Editing a nanobody against Acyl-CoA-binding protein homolog 1

A lysine on one helix of the target, Acyl-CoA-binding protein homolog 1, stood out in this binding site, meeting both the CDR1 and CDR3 loops of the starting nanobody. Lysine offers a partner two kinds of chemistry: a hydrocarbon stem to pack against and a positive tip to pair with.

Target sequence: MTLSFDDAAATVKTLKTSPSNDELLKLYALFKQGTVGDNTTDKPGMFDLKGKAKWSAWDEKKGLAKDDAQKAYVALVEELIAKYGA

Starting nanobody: EVQLVESGGGVVQPGGSLRLSCAASGFPNNNYIMYWYRQAAGIERELIASIASDGTSVYVDSVKGRFTISRDNSENTMYLQMNSLRAEDTGLYYCAAQLMLTIDPEDDDNYYYWGQGTLVTVSS

Structure prediction before any mutation:
Amino acid sequence: MTLSFDDAAATVKTLKTSPSNDELLKLYALFKQGTVGDNTTDKPGMFDLKGKAKWSAWDEKKGLAKDDAQKAYVALVEELIAKYGA
Amino acid sequence: EVQLVESGGGVVQPGGSLRLSCAASGFPNNNYIMYWYRQAAGIERELIASIASDGTSVYVDSVKGRFTISRDNSENTMYLQMNSLRAEDTGLYYCAAQLMLTIDPEDDDNYYYWGQGTLVTVSS
Repeated sequence: MTLSFDDAAATVKTLKTSPSNDELLKLYALFKQGTVGDNTTDKPGMFDLKGKAKWSAWDEKKGLAKDDAQKAYVALVEELIAKYGA
Repeated sequence: EVQLVESGGGVVQPGGSLRLSCAASGFPNNNYIMYWYRQAAGIERELIASIASDGTSVYVDSVKGRFTISRDNSENTMYLQMNSLRAEDTGLYYCAAQLMLTIDPEDDDNYYYWGQGTLVTVSS
């Protein structure tokens, strides 16, 4: 049985262990694609290492439909729950 | 609590070298970006270099080729090797850090942690 998108977003905050940076970027990218859609923002400046990583991760999801991104987000959250506990 | 403590500042002649250190404590993991800022008298604090946990680093043009930022994750310490120092490099050098990401993607908090600064004086 899979979580709804909203339930996944709430539940992921209760993970017992903090996910890796790569896992956090994947969660961020799928959430943005599933809520906003394609990235149409300008690339951050060269000194904004945090913003560049976030921008790039979101930009890689361009073309993925919002519903598909939400399904992928839920799948990732469920994987992280199994991995880290919640 | 997160603490950043800089060291290594001092007085040096033009063309000389200094190595700054920033010891970090209180972070839950290595997923934070570290920065060196400097502030000359009467000027706004300016970013000069940044480094991510994987060692990816970026420099402003005025220090590129002369300064090297590095980081030892096992010691939670960042370094700035400053070579070919010039009078315009004089200032108070601050270590700063910010968490890379939180679990809440709507949390856009760009909060920085700051050290107290270490003074670098380049003078004859």

All structures and outcomes here were computed from a structural model and remain unverified by experiment. Residues are numbered sequentially along each chain, not by an antibody scheme. Every edit was made in the binder, and each mutant was compared with the parent, the best design up to that point.

1. The first mutant changed alanine 52 to leucine, leucine 99 to isoleucine and leucine 101 to valine. Ala52 in CDR2 had grazed target Leu49. In CDR3, the Leu99 backbone had hydrogen-bonded to target Lys50, and Leu101 had rested on target Leu24, Leu25 and Lys54. The predicted interaction was greatly strengthened, and this mutant became the parent. Leu52 packed against target Leu49, Ile99 kept the backbone bond, and Val101 traded target Lys54 for Tyr28. Better hydrophobic fit probably outweighed two lost contacts, binder Leu47 with target Phe47 and binder Asp108 with target Lys54, though no edit could be credited alone.

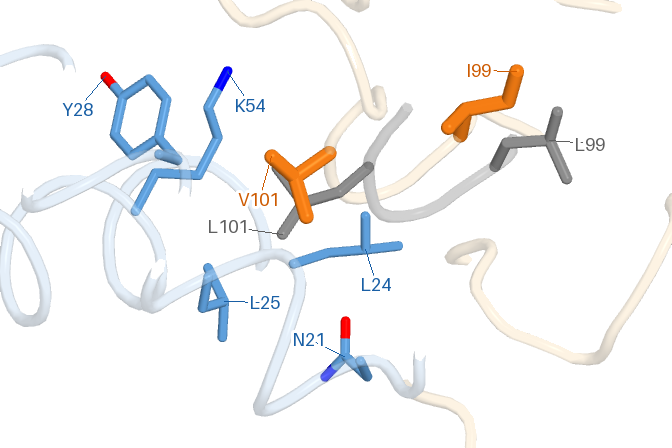
Leucine 101 to valine and leucine 99 to isoleucine, with old side chains gray, new ones orange, and target residues including Leu24, Leu25 and Tyr28 blue. Only one of the repeated predictions is pictured each time, with dashes for its possible hydrogen bonds; the description keeps to bonds found in a majority of the models.

2. Next came isoleucine 99 to tryptophan, glutamate 106 to leucine and aspartate 109 to tryptophan, all in CDR3. Ile99 and Asp109 had made backbone hydrogen bonds to target Lys50, Asp109 had formed salt bridges with target Lys50 and Lys54, and Glu106 had leaned on target Phe31. The edits rendered the binder far less potent in predicted binding. The model could not place it reliably, but losing the salt bridges while adding bulky rings was a plausible cause.

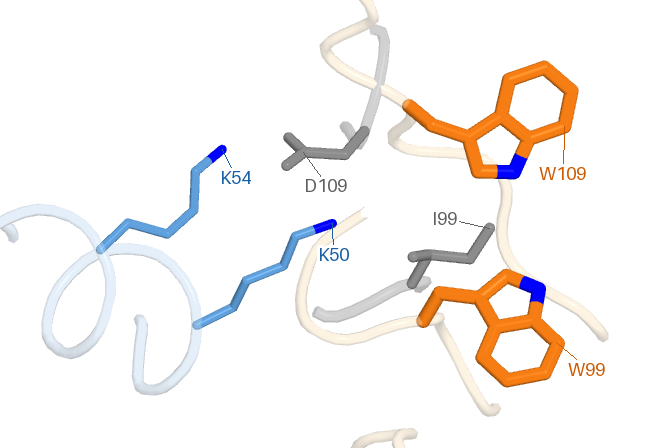
Aspartate 109 to tryptophan and isoleucine 99 to tryptophan, with target Lys50 and Lys54.

3. This mutant combined valine 101 to leucine, isoleucine 103 to valine and asparagine 110 to aspartate. Val101 had touched target Leu24, Leu25 and Tyr28, Ile103 had sat among target Val12, Lys13, Pro19 and Leu24, and Asn110 had brushed target Lys50. For this binder, the set was predicted to be roughly binding-neutral, and the parent stayed. Leu101 added target Lys54 while the other contacts persisted, suggesting that these similarly shaped side chains were tolerated together.

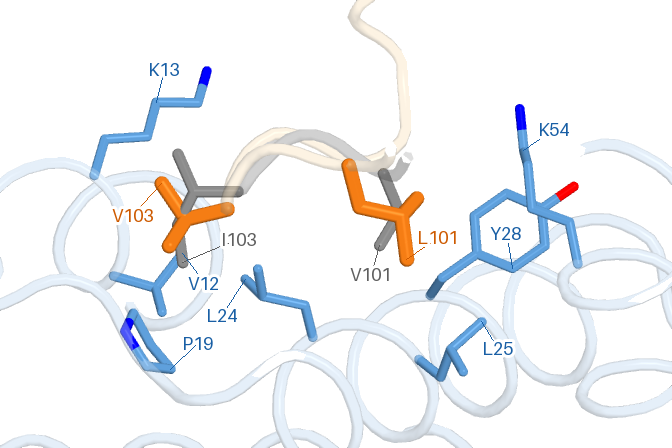
Isoleucine 103 to valine and valine 101 to leucine, with target Val12, Pro19, Leu24 and Tyr28.

4. Isoleucine 33 to valine, in CDR1, was paired with methionine 100 to leucine, in CDR3. Both old residues had packed against target Lys50. Here was the upshot: the mutant was predicted to bind better, and it became the parent. Both new residues stayed on that lysine, and binder Ser53 gained a hydrogen bond to target Asn21. The shorter side chains may have let the loops settle more snugly.

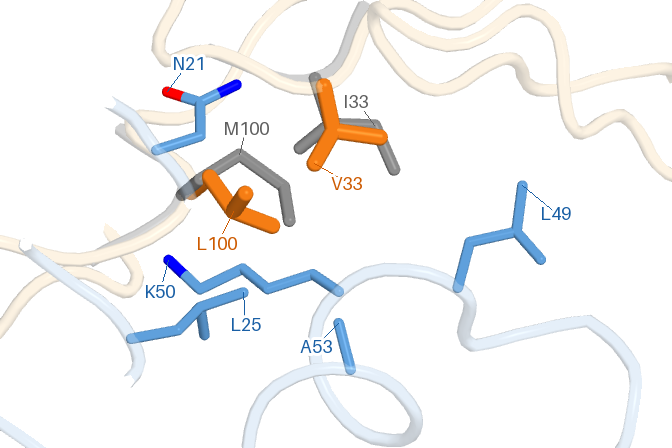
Methionine 100 to leucine and isoleucine 33 to valine, with target Asn21, Leu49 and Lys50.

5. Leucine 100 to methionine came with glutamate 106 to aspartate. Leu100 had lain against target Lys50, and Glu106 against target Phe31. The model suggested that these edits left affinity lower than before. Met100 kept its contact, but Asp106 scarcely reached target Phe31, and binder Pro105 lost target Tyr28. The shorter acid may have loosened the loop's hold on these aromatic rings, although the more flexible methionine could also have contributed.

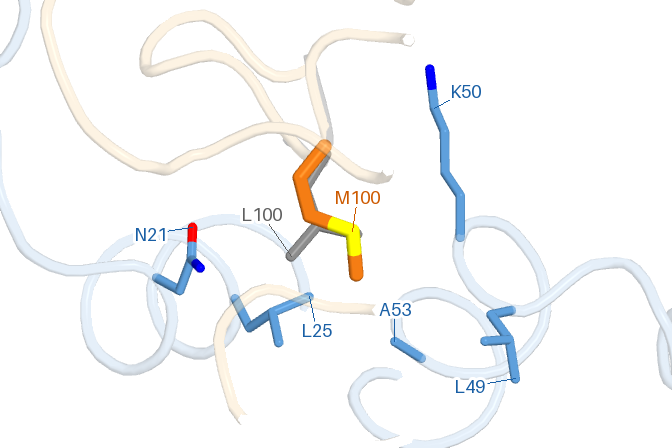
Leucine 100 to methionine, with target Leu49, Lys50 and Ala53.

6. The edits here were asparagine 31 to methionine, isoleucine 51 to phenylalanine and leucine 100 to aspartate. Asn31 in CDR1 had touched target Asn21 and Leu24, Ile51 in CDR2 had skimmed target Leu49, and Leu100 had met target Lys50. In this mutant, the modelled interaction was greatly weakened. Met31 swapped target Leu24 for Leu25, Phe51 found no lasting contact, and Asp100 hydrogen-bonded to target Gly51 and Lys54. Binder Val101 lost target Leu25 and Tyr28, so the new polar bonds may have come at the price of hydrophobic packing.

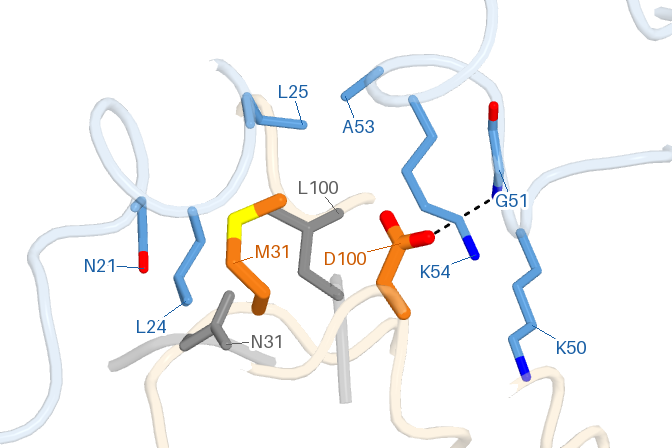
Leucine 100 to aspartate and asparagine 31 to methionine, with target Asn21, Lys50, Gly51 and Lys54.

7. Valine 101 to asparagine was tried with tyrosine 111 to histidine. Val101 had nestled against target Leu24, Leu25 and Tyr28, whereas Tyr111 had no stable partner on the target. The pair rendered the binder far less potent in computed binding. Asn101 hydrogen-bonded to the backbone of target Leu24 and kept Tyr28 but lost Leu25, while His111 remained unengaged. Burying an amide in a hydrophobic patch probably cost more than new polar contacts returned.

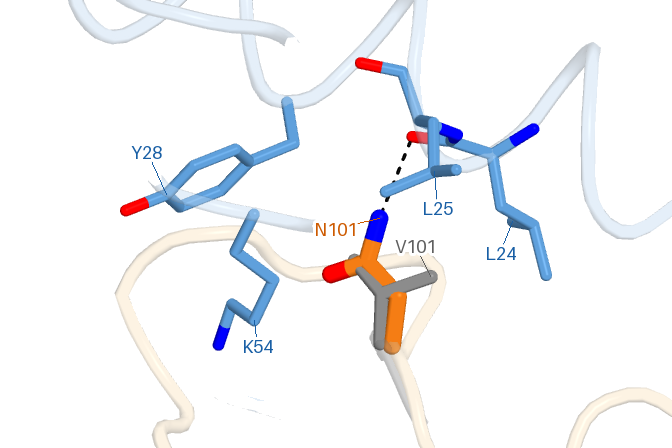
Valine 101 to asparagine, with target Leu24, Leu25 and Tyr28.

8. This mutant carried asparagine 31 to threonine, serine 57 to isoleucine and valine 101 to isoleucine. Asn31 had contacted target Asn21 and Leu24, Ser57 in CDR2 had grazed target Leu49, and Val101 had covered target Leu24, Leu25 and Tyr28. For this binder, the edits were predicted to hinder binding severely. Ile101 kept the same partners and Ile57 held none. Thr31 hardly met target Asn21, which also lost its bond to binder Ser53, so a looser grip there was one possible cause.

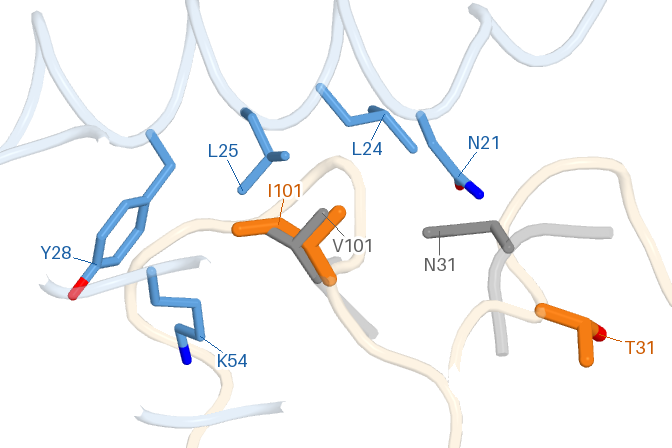
Valine 101 to isoleucine and asparagine 31 to threonine, with target Asn21, Leu24, Leu25 and Tyr28.

9. Serine 50 to phenylalanine and threonine 56 to isoleucine, in CDR2, joined aspartate 104 to glutamate, in CDR3. Ser50 had lightly touched target Phe47 and Leu49, Thr56 had brushed that same leucine, and Asp104 had formed a salt bridge with target Lys13. The upshot was a mutant expected to bind far worse. No dependable binding arrangement emerged, so crowding by the larger side chains remained only a guess.

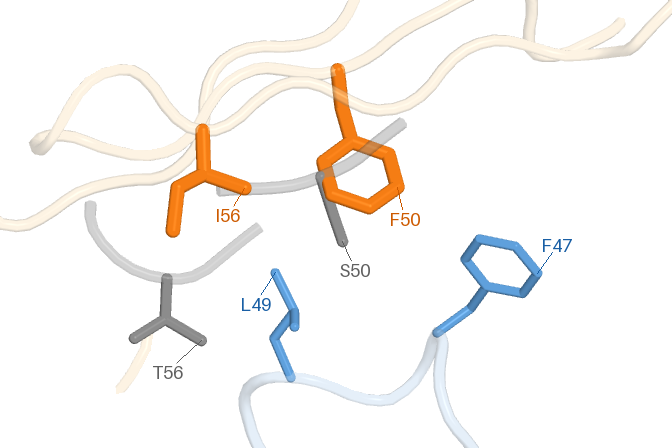
Serine 50 to phenylalanine and threonine 56 to isoleucine, with target Phe47 and Leu49.

10. Threonine 102 to leucine accompanied aspartate 104 to lysine. Thr102 had just reached target Leu24, and Asp104 had paired with target Lys13. The model suggested that the edits left affinity lower than the parent's. Leu102 made no persistent contact, while Lys104 still lay against target Lys13, now with like charges close together. Turning attraction into repulsion was the likeliest reason.

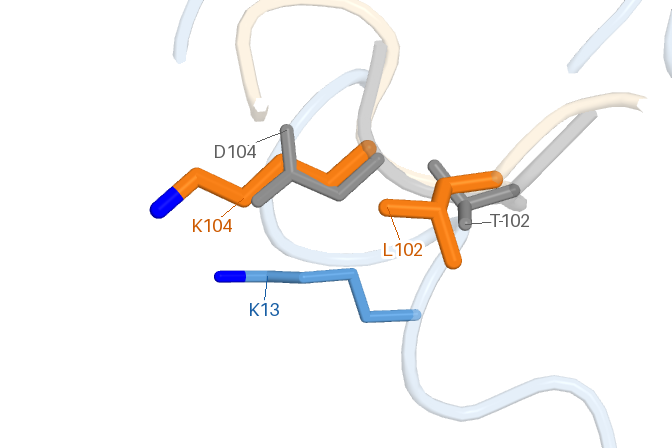
Aspartate 104 to lysine and threonine 102 to leucine, with target Lys13.

11. Leucine 52 to alanine was combined with valine 101 to leucine and isoleucine 103 to valine. Leu52 had pressed on target Leu49, while Val101 and Ile103 had covered neighbouring patches around target Leu24. In this mutant, the predicted interaction was much weakened. Both CDR3 positions kept their partners, with Leu101 adding target Lys54, but Ala52 only grazed target Leu49, and binder Ser53 lost its bond to target Asn21. Since the same CDR3 edits had been tolerated in mutant 3, albeit in another setting, suspicion fell on the alanine.

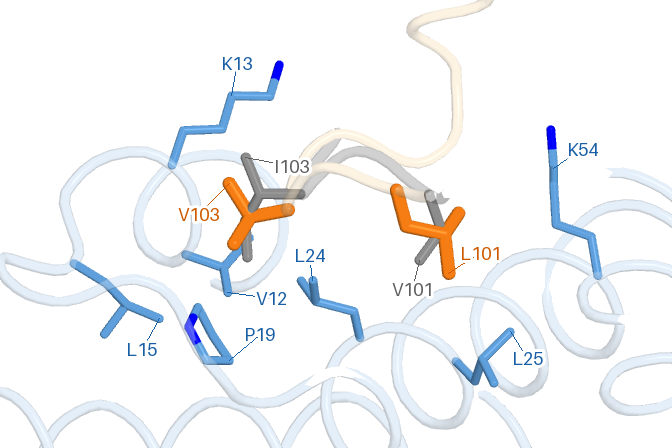
Isoleucine 103 to valine and valine 101 to leucine, with target Val12, Pro19, Leu24 and Lys54.

12. Serine 57 to threonine came with proline 105 to glutamate. Ser57 had skimmed target Leu49, and Pro105 had rested on target Tyr28 and Phe31. The edits rendered the binder less potent in modelled binding. Both positions kept their partners, and binder Asp108 and Asn110 even gained polar contacts with target lysines, so the contacts did not explain the loss. Proline may have stiffened CDR3 and suited the aromatic rings better than a charge did.

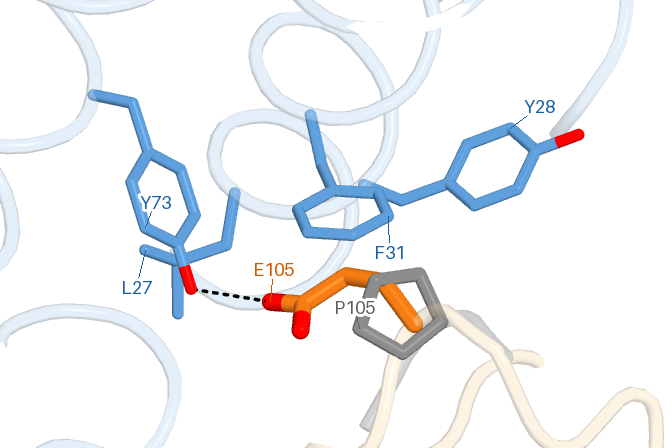
Proline 105 to glutamate, with target Leu27, Tyr28, Phe31 and Tyr73.

13. This mutant changed valine 33 to isoleucine, leucine 52 to alanine and isoleucine 103 to valine. Val33 had touched target Lys50, Leu52 target Leu49, and Ile103 target Val12, Lys13, Pro19 and Leu24. For this binder, the combination was predicted to hinder binding. Val103 kept its partners, and Ile33 now also reached target Leu49, which Ala52 had almost let go. That addition apparently did not make up for the missing leucine.

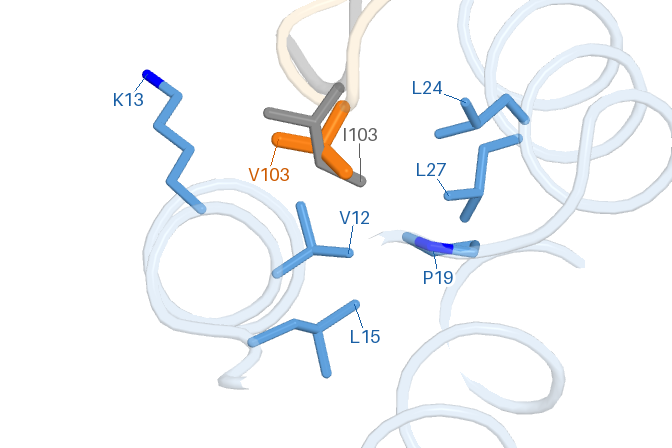
Isoleucine 103 to valine, with target Val12, Lys13, Pro19 and Leu24.

14. Leucine 52 to alanine was paired with leucine 100 to methionine. These leucines had packed against target Leu49 and Lys50, respectively. Here was the result: the mutant was predicted to bind far worse. Met100 stayed on the lysine, but Ala52 made only glancing contact, and the bond from binder Ser53 to target Asn21 vanished. New packing by binder Val33 on target Leu49 and binder Leu47 on target Phe47 seemed a poor substitute.

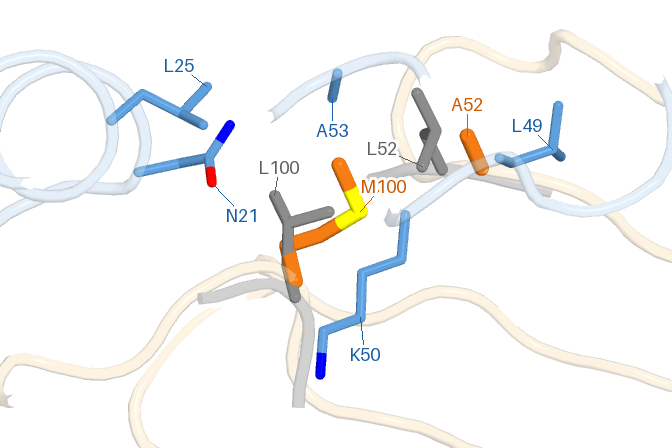
Leucine 100 to methionine and leucine 52 to alanine, with target Asn21, Leu49 and Lys50.

15. Leucine 100 to methionine, isoleucine 103 to valine and asparagine 110 to aspartate came together. Leu100 had leaned on target Lys50, which Asn110 had brushed, and Ile103 had occupied the patch around target Val12 and Pro19. The model suggested that the set left affinity lower than before. Packing partners were unchanged and Asp110 gained a salt bridge to target Lys50, so the contacts offered no explanation. The other edits had appeared in the neutral mutant 3, which pointed tentatively to methionine.

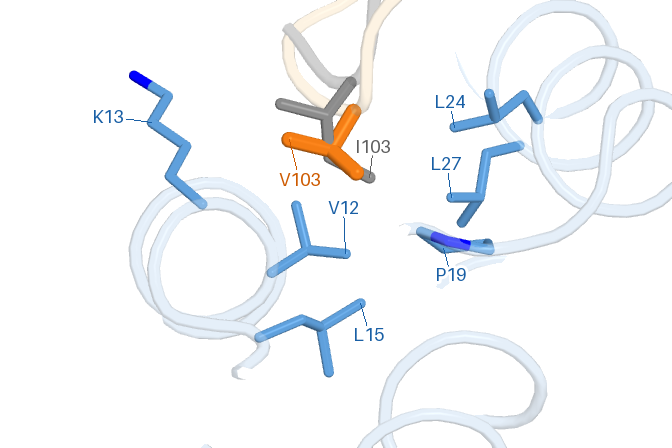
Isoleucine 103 to valine, with target Val12, Leu15, Pro19 and Leu24.

16. Asparagine 31 to histidine was tried with glutamate 106 to aspartate. Binder Asn31 had touched target Asn21 and Leu24, and Glu106 had lain on target Phe31. In this mutant, the computed interaction was weakened. His31 met target Ser20 and hydrogen-bonded to target Asn21 but left Leu24, while Asp106 lost steady contact. As in mutant 5, aspartate may have been too short, though either edit could have been responsible.

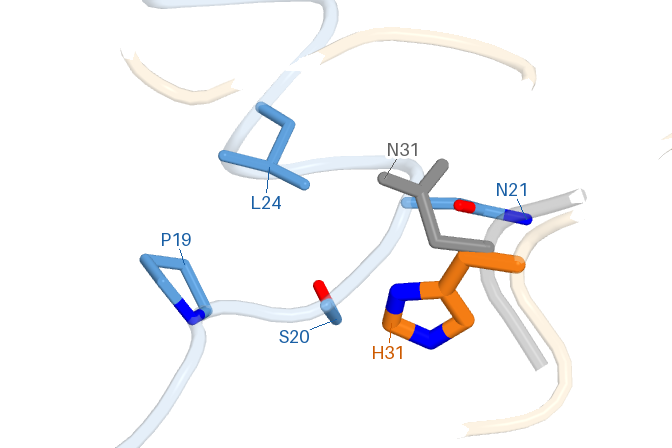
Asparagine 31 to histidine, with target Pro19, Ser20, Asn21 and Leu24.

The best design overall was mutant 4. It carried alanine 52 to leucine, leucine 99 to isoleucine and leucine 101 to valine from mutant 1, plus isoleucine 33 to valine and methionine 100 to leucine. It was predicted to bind far better than the start, with moderate confidence in its modelled interface.

Final nanobody: EVQLVESGGGVVQPGGSLRLSCAASGFPNNNYVMYWYRQAAGIERELIASILSDGTSVYVDSVKGRFTISRDNSENTMYLQMNSLRAEDTGLYYCAAQILVTIDPEDDDNYYYWGQGTLVTVSS

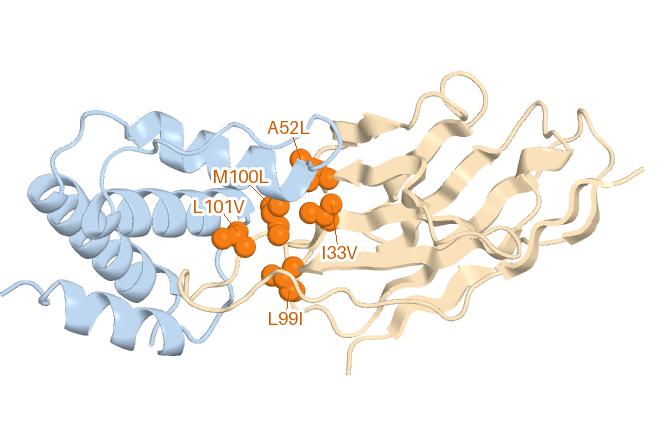
The final complex, with the target pale blue, the binder pale orange and side chains that differ from the start as orange spheres.

For this target, the predictions favored well-fitted aliphatic side chains on the binder: Leu52 against target Leu49, Val33 and Leu100 against target Lys50, and Val101 against target Leu24, Leu25 and Tyr28. Leucine at 101 and valine at 103 appeared tolerable. Around that core, they favored keeping the binder's acids opposite the target's lysines, Asp104 at Lys13 and Asp109 at Lys50 and Lys54. They also favored Pro105 and Glu106 on the target's aromatic patch, and binder Asn31 and Ser53 beside target Asn21.

Because edits always came in groups, the warnings were inferences too. The predictions disfavored shrinking binder position 52 or 106, putting methionine or an acid at 100, making 101 polar, reversing the charge at 104, and adding large aromatic rings at 50, 51, 99 or 109. Extra hydrogen bonds or salt bridges did not rescue predicted binding in mutants that had given up hydrophobic packing.